Three helices on a strand-and-loop surface: a minibinder for a fucosidase C-terminal domain

The surface that the binder covers is part strand and part loop. It offers greasy and aromatic side chains, with stretches of backbone between them that can take hydrogen bonds. It belongs to an alpha-L-fucosidase C-terminal domain-containing protein from Bacillota, and the binder is a 93-residue minibinder.

Target sequence: MRYTVNNNAIYATVLNYPENGQVKLTSFAKKDPCFVPCFHGIIKDIVALGFDEEIKWNHSTDALEISTTTIHSELPVVFKIILD

Starting binder: SKFAVVMAAYKVVSKTFAKTFKGKAKKIKKKGGKFGDMLKIANKLAEEYSDKVIDRAGKKVKMSDAEREMYYEMAVNAHIMLAVNIANEVANS

Co-folded model of the target and the binder:
Amino acid sequence: MRYTVNNNAIYATVLNYPENGQVKLTSFAKKDPCFVPCFHGIIKDIVALGFDEEIKWNHSTDALEISTTTIHSELPVVFKIILD
Amino acid sequence: SKFAVVMAAYKVVSKTFAKTFKGKAKKIKKKGGKFGDMLKIANKLAEEYSDKVIDRAGKKVKMSDAEREMYYEMAVNAHIMLAVNIANEVANS
């Protein structure tokens, strides 16, 4: 997993895209002590670059969970996480 | 453990990262810049300070090339999240 930022978005690159289409990003946890900073932003929307599937996602206290059904890739998949 | 040494190095280095990034974000805001403008400078700064984390940890423990890469990526991701939080704070202050 690798993050970069540009403008109002975080780009999350999933290097080994899961066959079941379920991605759990604990770096987006809203609180609790952790070795890394907790996420304080507000997520407006998520898109998968190069795919036209409408992305289903849920941002809980513990993680950002992304669910896809039609995306199958042996290459990295990039999610553009648009912040408010 | 090696992880504990790396995390201790991150905690020290990230304090300087936070002060430096916050200063830059405030200057951007004064010039009319927004949250997104603040984030444009975060990637390179996160990489620079994450090199410092690995250099600091490497003085205390030996790491293989694979371990260095793994911990470097973890440090970059942590600095990116810290930058997002700081930019959000500055943009909304």

On the target, the strand residues in reach include Arg2 to Asn6, Ala9, Ile10 and Leu83. The loops add Met1, Asn7, Asn8, Ser27, Phe28 and the run from Phe35 to Gly41. The starting binder meets them with three helices. Helix 1 places Phe3 and Met7 against target Phe35. Helix 2 sets Phe35 against target Asn8 and Leu83, and Leu39 and Asn43 near target Val5. Helix 3 supplies the most contacts, from Asn77 to Asn85.

Both the structures and the verdicts here are computed, read from modelled complexes and the scores of their interfaces; nothing was measured. Each design is compared with the template, the running best at that point, and replaces it only if it is predicted to be better.

1. With Met7Asn + Ala83Gly, the binder is predicted to hold the target far less firmly, so the template stays. In the template, Met7 on helix 1 rests against target Phe35, while Ala83 on helix 3 has no steady contact with the target. The model places neither new side chain reliably. A likely factor is that polar Asn is a poor partner for an aromatic ring, but Gly can also loosen a helix, and the pair does not separate the two effects.

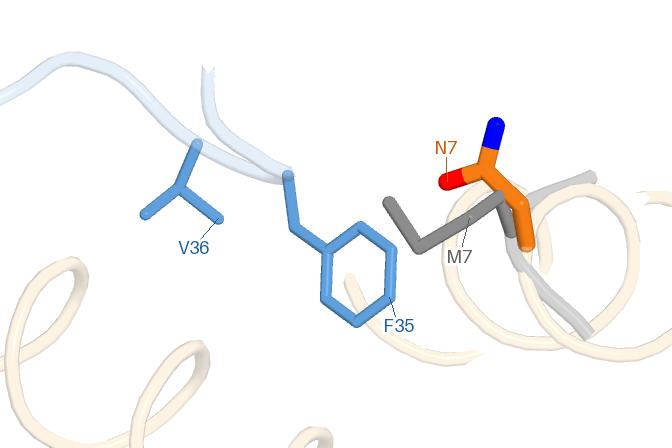
Met7Asn near target Phe35 and Val36, with the old side chain in gray, the new one in orange and the target's residues in blue. Each close-up shows one of several predicted models, with close polar atoms joined by dashes; only those that persist from model to model count as bonds in the text.

2. Swapping in Met81Phe will, by prediction, leave the binder a weaker binder of the target, and the template is kept. Met81 sits in the middle of helix 3, touching target Tyr3, Ser27, Phe28 and Phe39. Phe is also hydrophobic, so the character of the contact should suit this pocket. Its position in the complex is uncertain, however, and the contacts do not explain the loss. The stiffer, bulkier ring may simply not fit in this version of the interface.

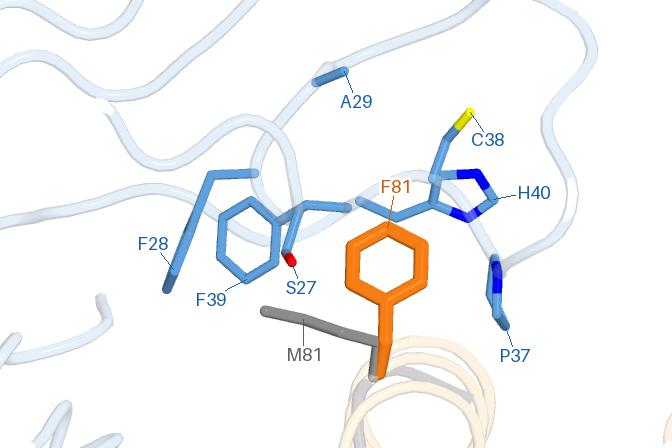
Met81Phe laid onto the earlier design's pose, with target Ser27, Phe28, Ala29, Pro37, Cys38, Phe39 and His40.

3. With Ala78Leu + Asn85Leu, the binder may well bind the target much less avidly, according to the model, and the template is unchanged. Both residues are on helix 3. Ala78 is a small contact on target Val36; Asn85 touches target His40 and hydrogen-bonds through its side chain to the backbone of Cys38 and His40. Neither Leu settles into a trustworthy position. Leu cannot make the side-chain hydrogen bonds of Asn, which may be part of the cost, though the added bulk at 78 could matter as much.

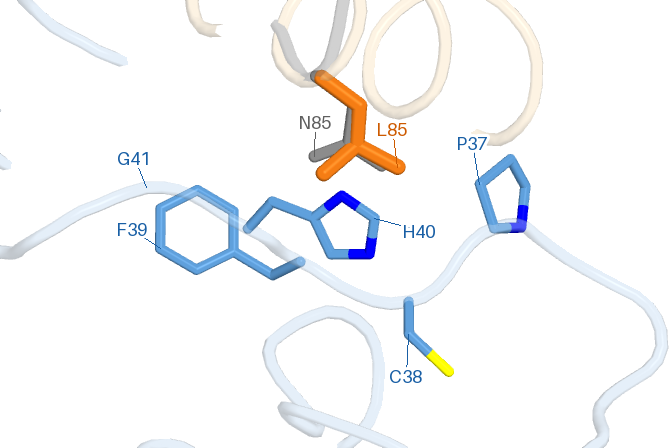
Asn85Leu laid onto the earlier design's pose, with target Pro37, Cys38, Phe39, His40 and Gly41.

4. The Ala78Asn + Asn88Leu double mutation is predicted to boost affinity for the target by a large margin, and it becomes the new template. At 78, Ala touched only target Val36, whereas Asn reaches both Val36 and Pro37. At 88, near the end of helix 3, Asn merely grazed target His40, and Leu now sits firmly against it. The gain probably comes from this fuller contact, but the two changes arrived together and the credit cannot be divided.

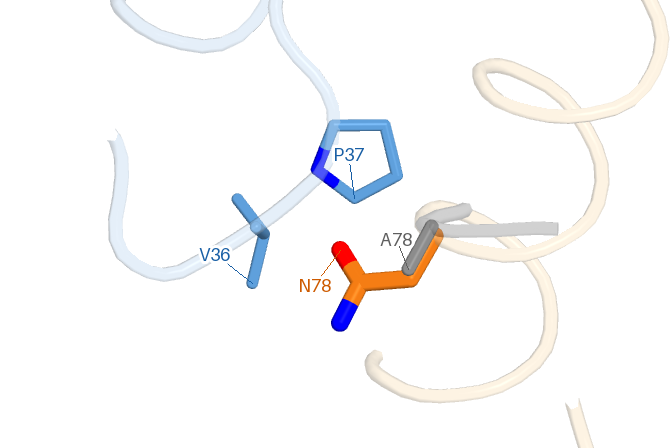
Ala78Asn beside target Val36 and Pro37.

5. Flagging Asn43Arg: probably much looser than the template, as the model sees it, so it is not carried forward. Asn43, on helix 2, lies against target Thr4, and its side chain hydrogen-bonds to the backbone of target Val5. Arg is much longer and carries a positive charge, and the model finds no dependable place for it. The likeliest reading is that a compact amide fits beside this strand and a long charged chain does not.

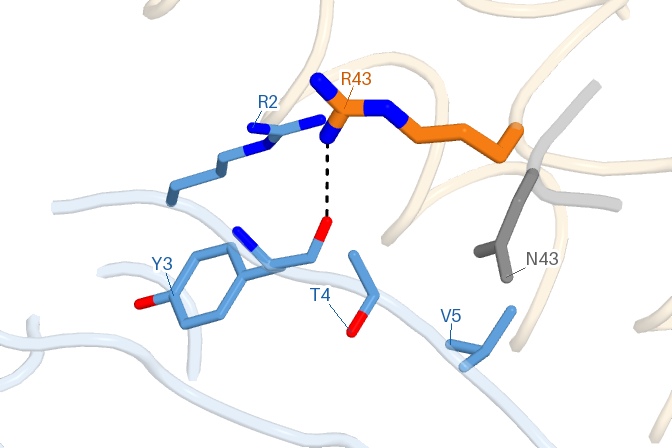
Asn43Arg near target Arg2, Tyr3, Thr4 and Val5.

6. Put simply, Met81Phe makes this binder stick to the target more tightly in the prediction, and it joins the template. This is the mutation of design 2, now tried with Asn78 and Leu88 in place. Met81 touched target Ser27, Phe28, Pro37 and Phe39. Phe81 keeps Ser27, Phe28 and Phe39 and adds Tyr3 and Ile10, though Pro37 drops out. An aromatic ring among hydrophobic and aromatic neighbors is a sensible match. The reversal suggests that its value depends on the surrounding interface.

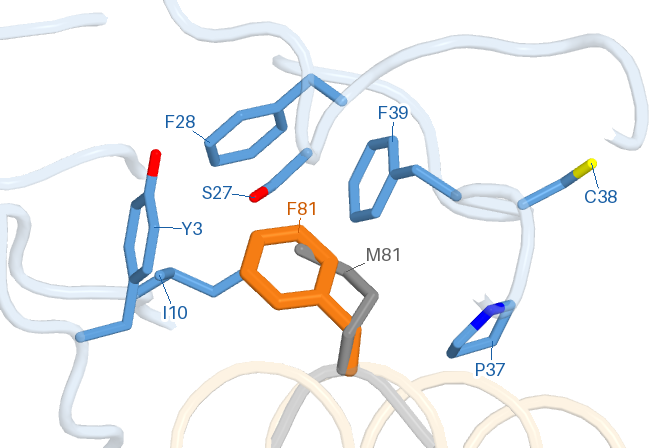
Met81Phe with target Tyr3, Ile10, Ser27, Phe28, Pro37, Cys38 and Phe39.

7. With Phe81Asp, the binder is expected to hold the target far less firmly, and the template keeps its Phe. The ring at 81 lies among target Tyr3, Ile10, Ser27, Phe28 and Phe39. Asp is small and negatively charged, and its modelled position cannot be relied on. The probable reason is that burying a charge in a mostly greasy pocket is costly, and Asp has no ring with which to fill the space.

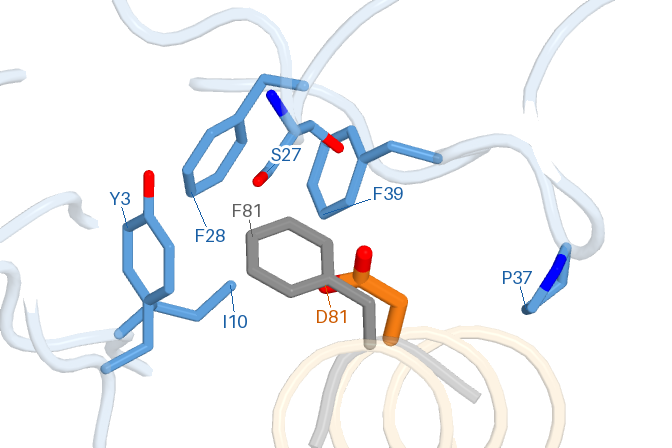
Phe81Asp with target Tyr3, Ile10, Ser27, Phe28, Pro37 and Phe39.

8. Swapping in Lys11Arg + Tyr72Lys will leave the binder a stronger binder of the target, the model predicts, and both changes enter the template. Lys11, on helix 1, had no lasting contact, and Arg11 only brushes target Phe35. Position 72, at the start of helix 3, has no steady contact either before or after. So little changes at the interface that the contacts do not account for the improvement, and it cannot be assigned to either residue.

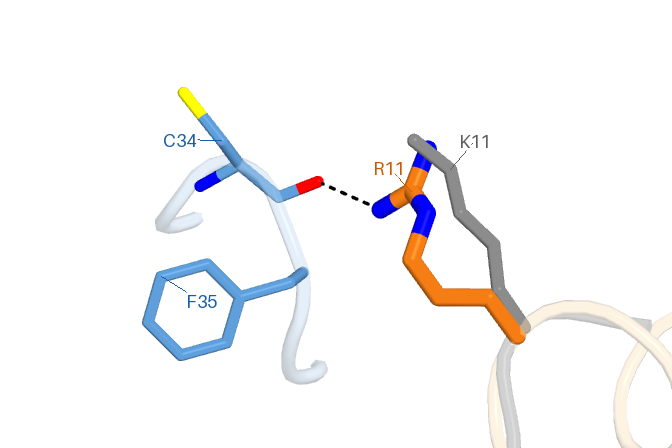
Lys11Arg near target Cys34 and Phe35.

9. With Asn77Asp, the binder may well bind the target much less avidly, by the model's estimate, and the template stands. Asn77, on helix 3, sits against target Tyr3, and its side chain hydrogen-bonds to the backbone of target Met1 and Tyr3. Asp is nearly the same size and still touches Tyr3, but both hydrogen bonds disappear. Since the shape hardly changes, the swap of a neutral amide for a negative charge, and the bonds lost with it, is the likely cause.

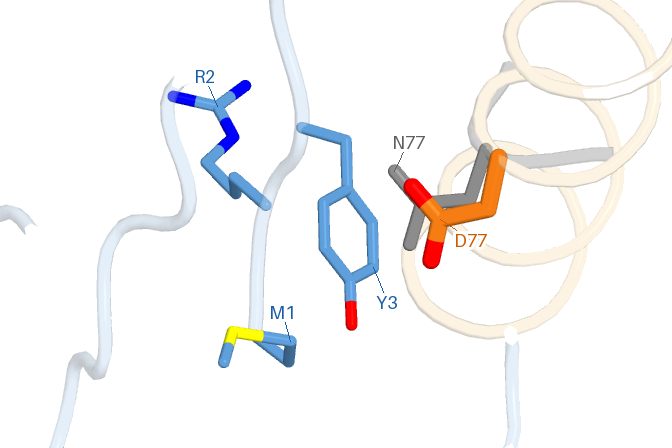
Asn77Asp with target Met1, Arg2 and Tyr3.

10. The Phe35Tyr + Leu88Arg double mutation is predicted to compromise affinity for the target, and the template is retained. On helix 2, Phe35 touches target Asn8 and Leu83; Tyr35 keeps only Leu83. On helix 3, Leu88 gives up target His40, while Arg88 rests on Gly41 and hydrogen-bonds to the backbone of Asp84. The new hydrogen bond apparently does not repay the contacts lost, although the share of each mutation is unknown.

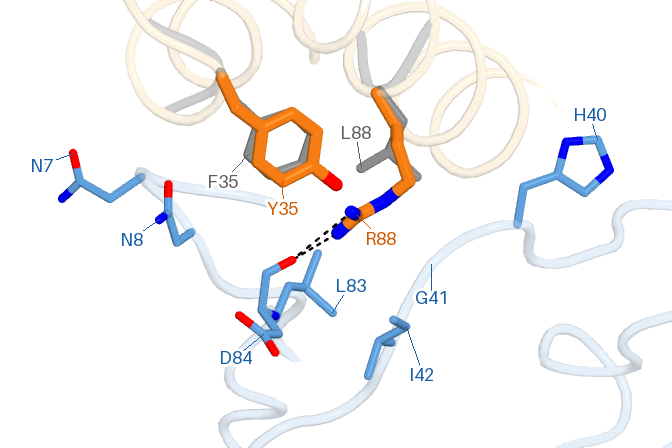
Leu88Arg and Phe35Tyr with target Asn7, Asn8, His40, Gly41, Ile42, Leu83 and Asp84.

11. Flagging Ala42Arg + Leu82Phe: probably much looser than the template, on the computed evidence, so neither is kept. Ala42, on helix 2, only grazes target Val5, and Arg42 has no stable contact. On helix 3, Leu82 skims target Pro37, and Phe82 sits against it more fully. These contacts do not explain so large a loss. One possibility is that the extra bulk of the two side chains disturbs the fit.

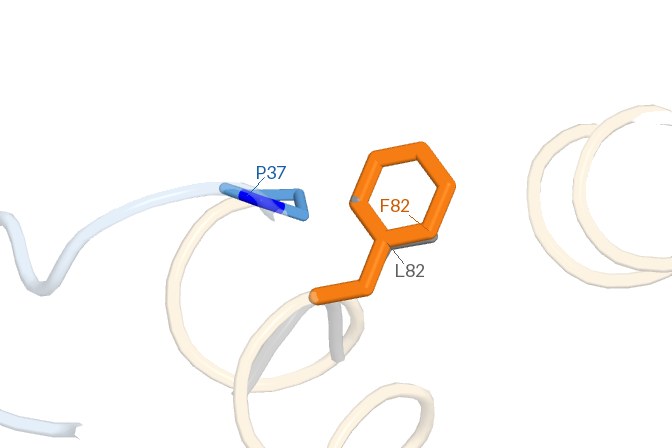
Leu82Phe beside target Pro37.

12. Put simply, Asn43Glu + Glu73Asp makes this binder stick to the target far less tightly in the prediction, and the template remains. Asn43 contributes its contact with target Thr4 and its hydrogen bond to the Val5 backbone. Glu73, on helix 3, touches target Arg2 and forms a salt bridge with it. Neither replacement is positioned convincingly. A negative charge in place of the neutral amide at 43 is one plausible cause, but the shorter acid at 73 changed at the same time.

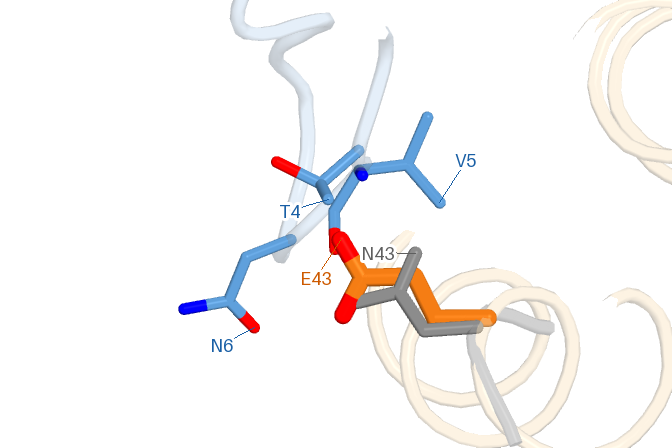
Asn43Glu laid onto the earlier design's pose, with target Thr4, Val5 and Asn6.

13. With Glu73Pro, the binder is predicted to hold the target about as firmly as before; the template is not replaced. Glu73 pairs its negative charge with target Arg2. Pro73 cannot form that salt bridge but still rests against Arg2. The inference is that this charge pair adds little to the predicted binding, perhaps because the remaining contact is enough.

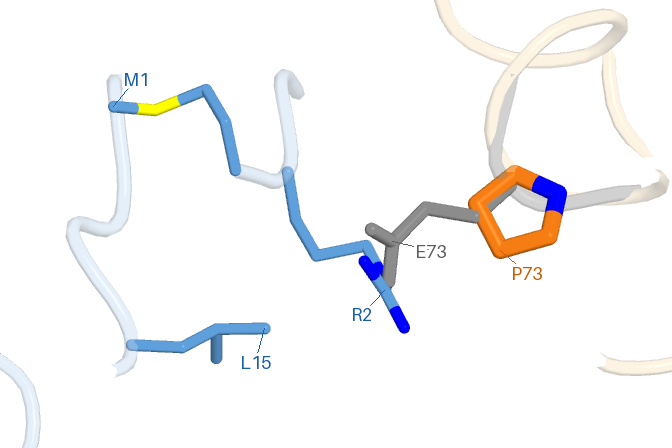
Glu73Pro with target Met1, Arg2 and Leu15.

14. Swapping in Leu39Glu + Asn43Gln will leave the binder a much weaker binder of the target, the model suggests, so the template holds. Leu39, on helix 2, sits against target Val5. Glu39 touches Val5 and Asn6 and gains hydrogen bonds to the backbone of Asn7 and Asn8. Gln43, however, only skims Thr4 and Val5 and loses the bond that Asn43 made. The whole binder also shifts: the backbone hydrogen bond from Gly36 to target Asn8 goes, as do the contacts of Val84 with Phe39 and Leu88 with His40. The new polar contacts probably cannot offset these losses, whichever mutation drives the shift.

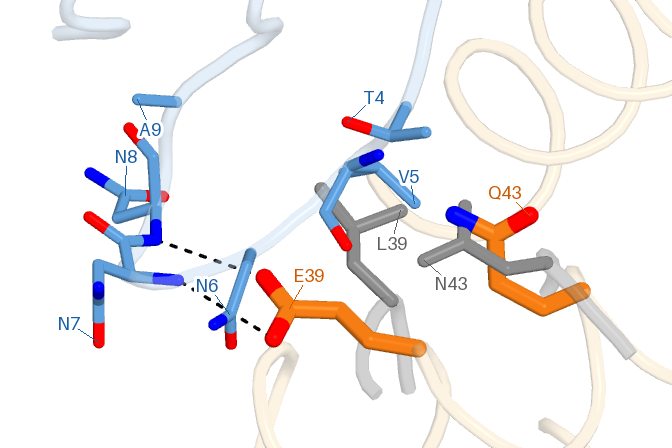
Leu39Glu and Asn43Gln with target Thr4, Val5, Asn6, Asn7, Asn8 and Ala9.

15. With Met7Phe + Tyr10Trp, the binder may well bind the target just as before, in the model's view, and the template is left as it is. Both residues are on helix 1. Phe7 stays against target Phe35, as Met7 did. Tyr10 lightly touched Phe35 and Pro37, while Trp10 sits more squarely on Pro37. Hydrophobic or aromatic character is preserved at both positions, which probably explains why so little changes.

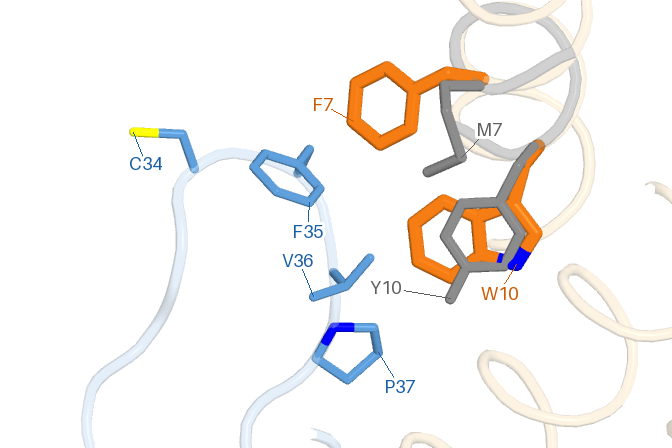
Tyr10Trp and Met7Phe with target Cys34, Phe35, Val36 and Pro37.

16. The Asn85Ser mutation spares affinity for the target, according to the prediction, and the template does not change. Asn85 had touched target His40 and hydrogen-bonded to the backbone of Cys38 and His40. Ser85 loses those bonds and rests on Pro37 instead, and nearby Val84 loses its contact with Phe39. That this costs nothing noticeable suggests the hydrogen bonds matter less than they appear to, and that a small polar residue is acceptable here.

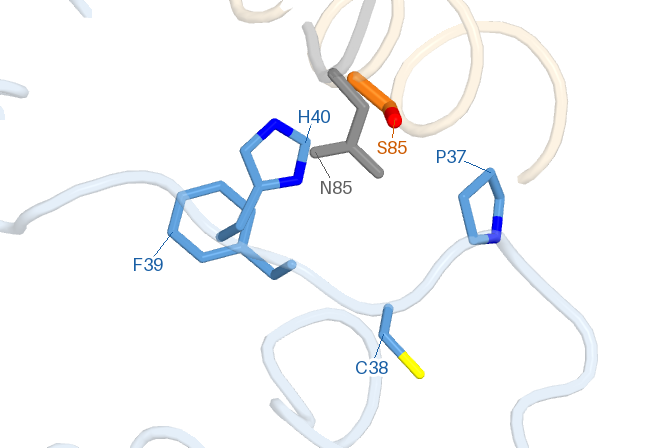
Asn85Ser with target Pro37, Cys38, Phe39 and His40.

The best design overall is therefore the template reached at design 8. It carries Lys11Arg, Tyr72Lys, Ala78Asn, Met81Phe and Asn88Leu, and is predicted to bind far better than the starting binder.

Final binder: SKFAVVMAAYRVVSKTFAKTFKGKAKKIKKKGGKFGDMLKIANKLAEEYSDKVIDRAGKKVKMSDAEREMYKEMAVNNHIFLAVNIALEVANS

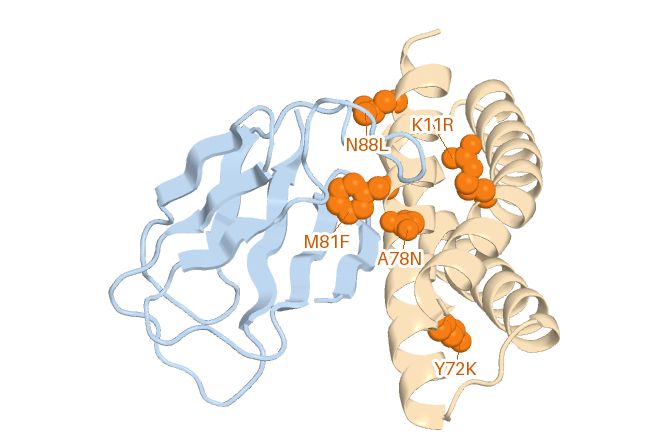
The whole final complex, with the target in pale blue, the binder in pale orange and the side chains that differ from the start as orange spheres.

What the predictions favor is a binder whose third helix carries most of the interface. Position 81 wants a large hydrophobic side chain. Phe is preferred once Asn78 and Leu88 are present, and Asp is to be avoided. Position 77 wants Asn, whose neutral amide bonds to the target's backbone at Met1 and Tyr3; even the similarly sized Asp fails. Position 43, on helix 2, also wants Asn. Arg alone is much worse, and Glu and Gln fare badly too, though each came with a second mutation.

Asn at 78 and Leu at 88 are favored as a pair. Leu at 78 and Arg at 88 appeared only in losing pairs, so the case against them is weaker. Position 85 accepts Asn or Ser, while Leu is doubtful. At 73, the salt bridge to target Arg2 seems dispensable, since Pro does as well as Glu.

Hydrophobic side chains suit positions 7 and 10 against the target's Phe35 and Pro37. Keeping Phe35 and Leu39 on helix 2 is the cautious choice, as is leaving Ala42 and Leu82 alone, but those positions were only changed in pairs. The benefit of Arg11 and Lys72 remains unexplained. In general, the predictions favor filling the greasy pocket, keeping the compact amides that reach the strand backbone, and not assuming that a new hydrogen bond will repay lost contact.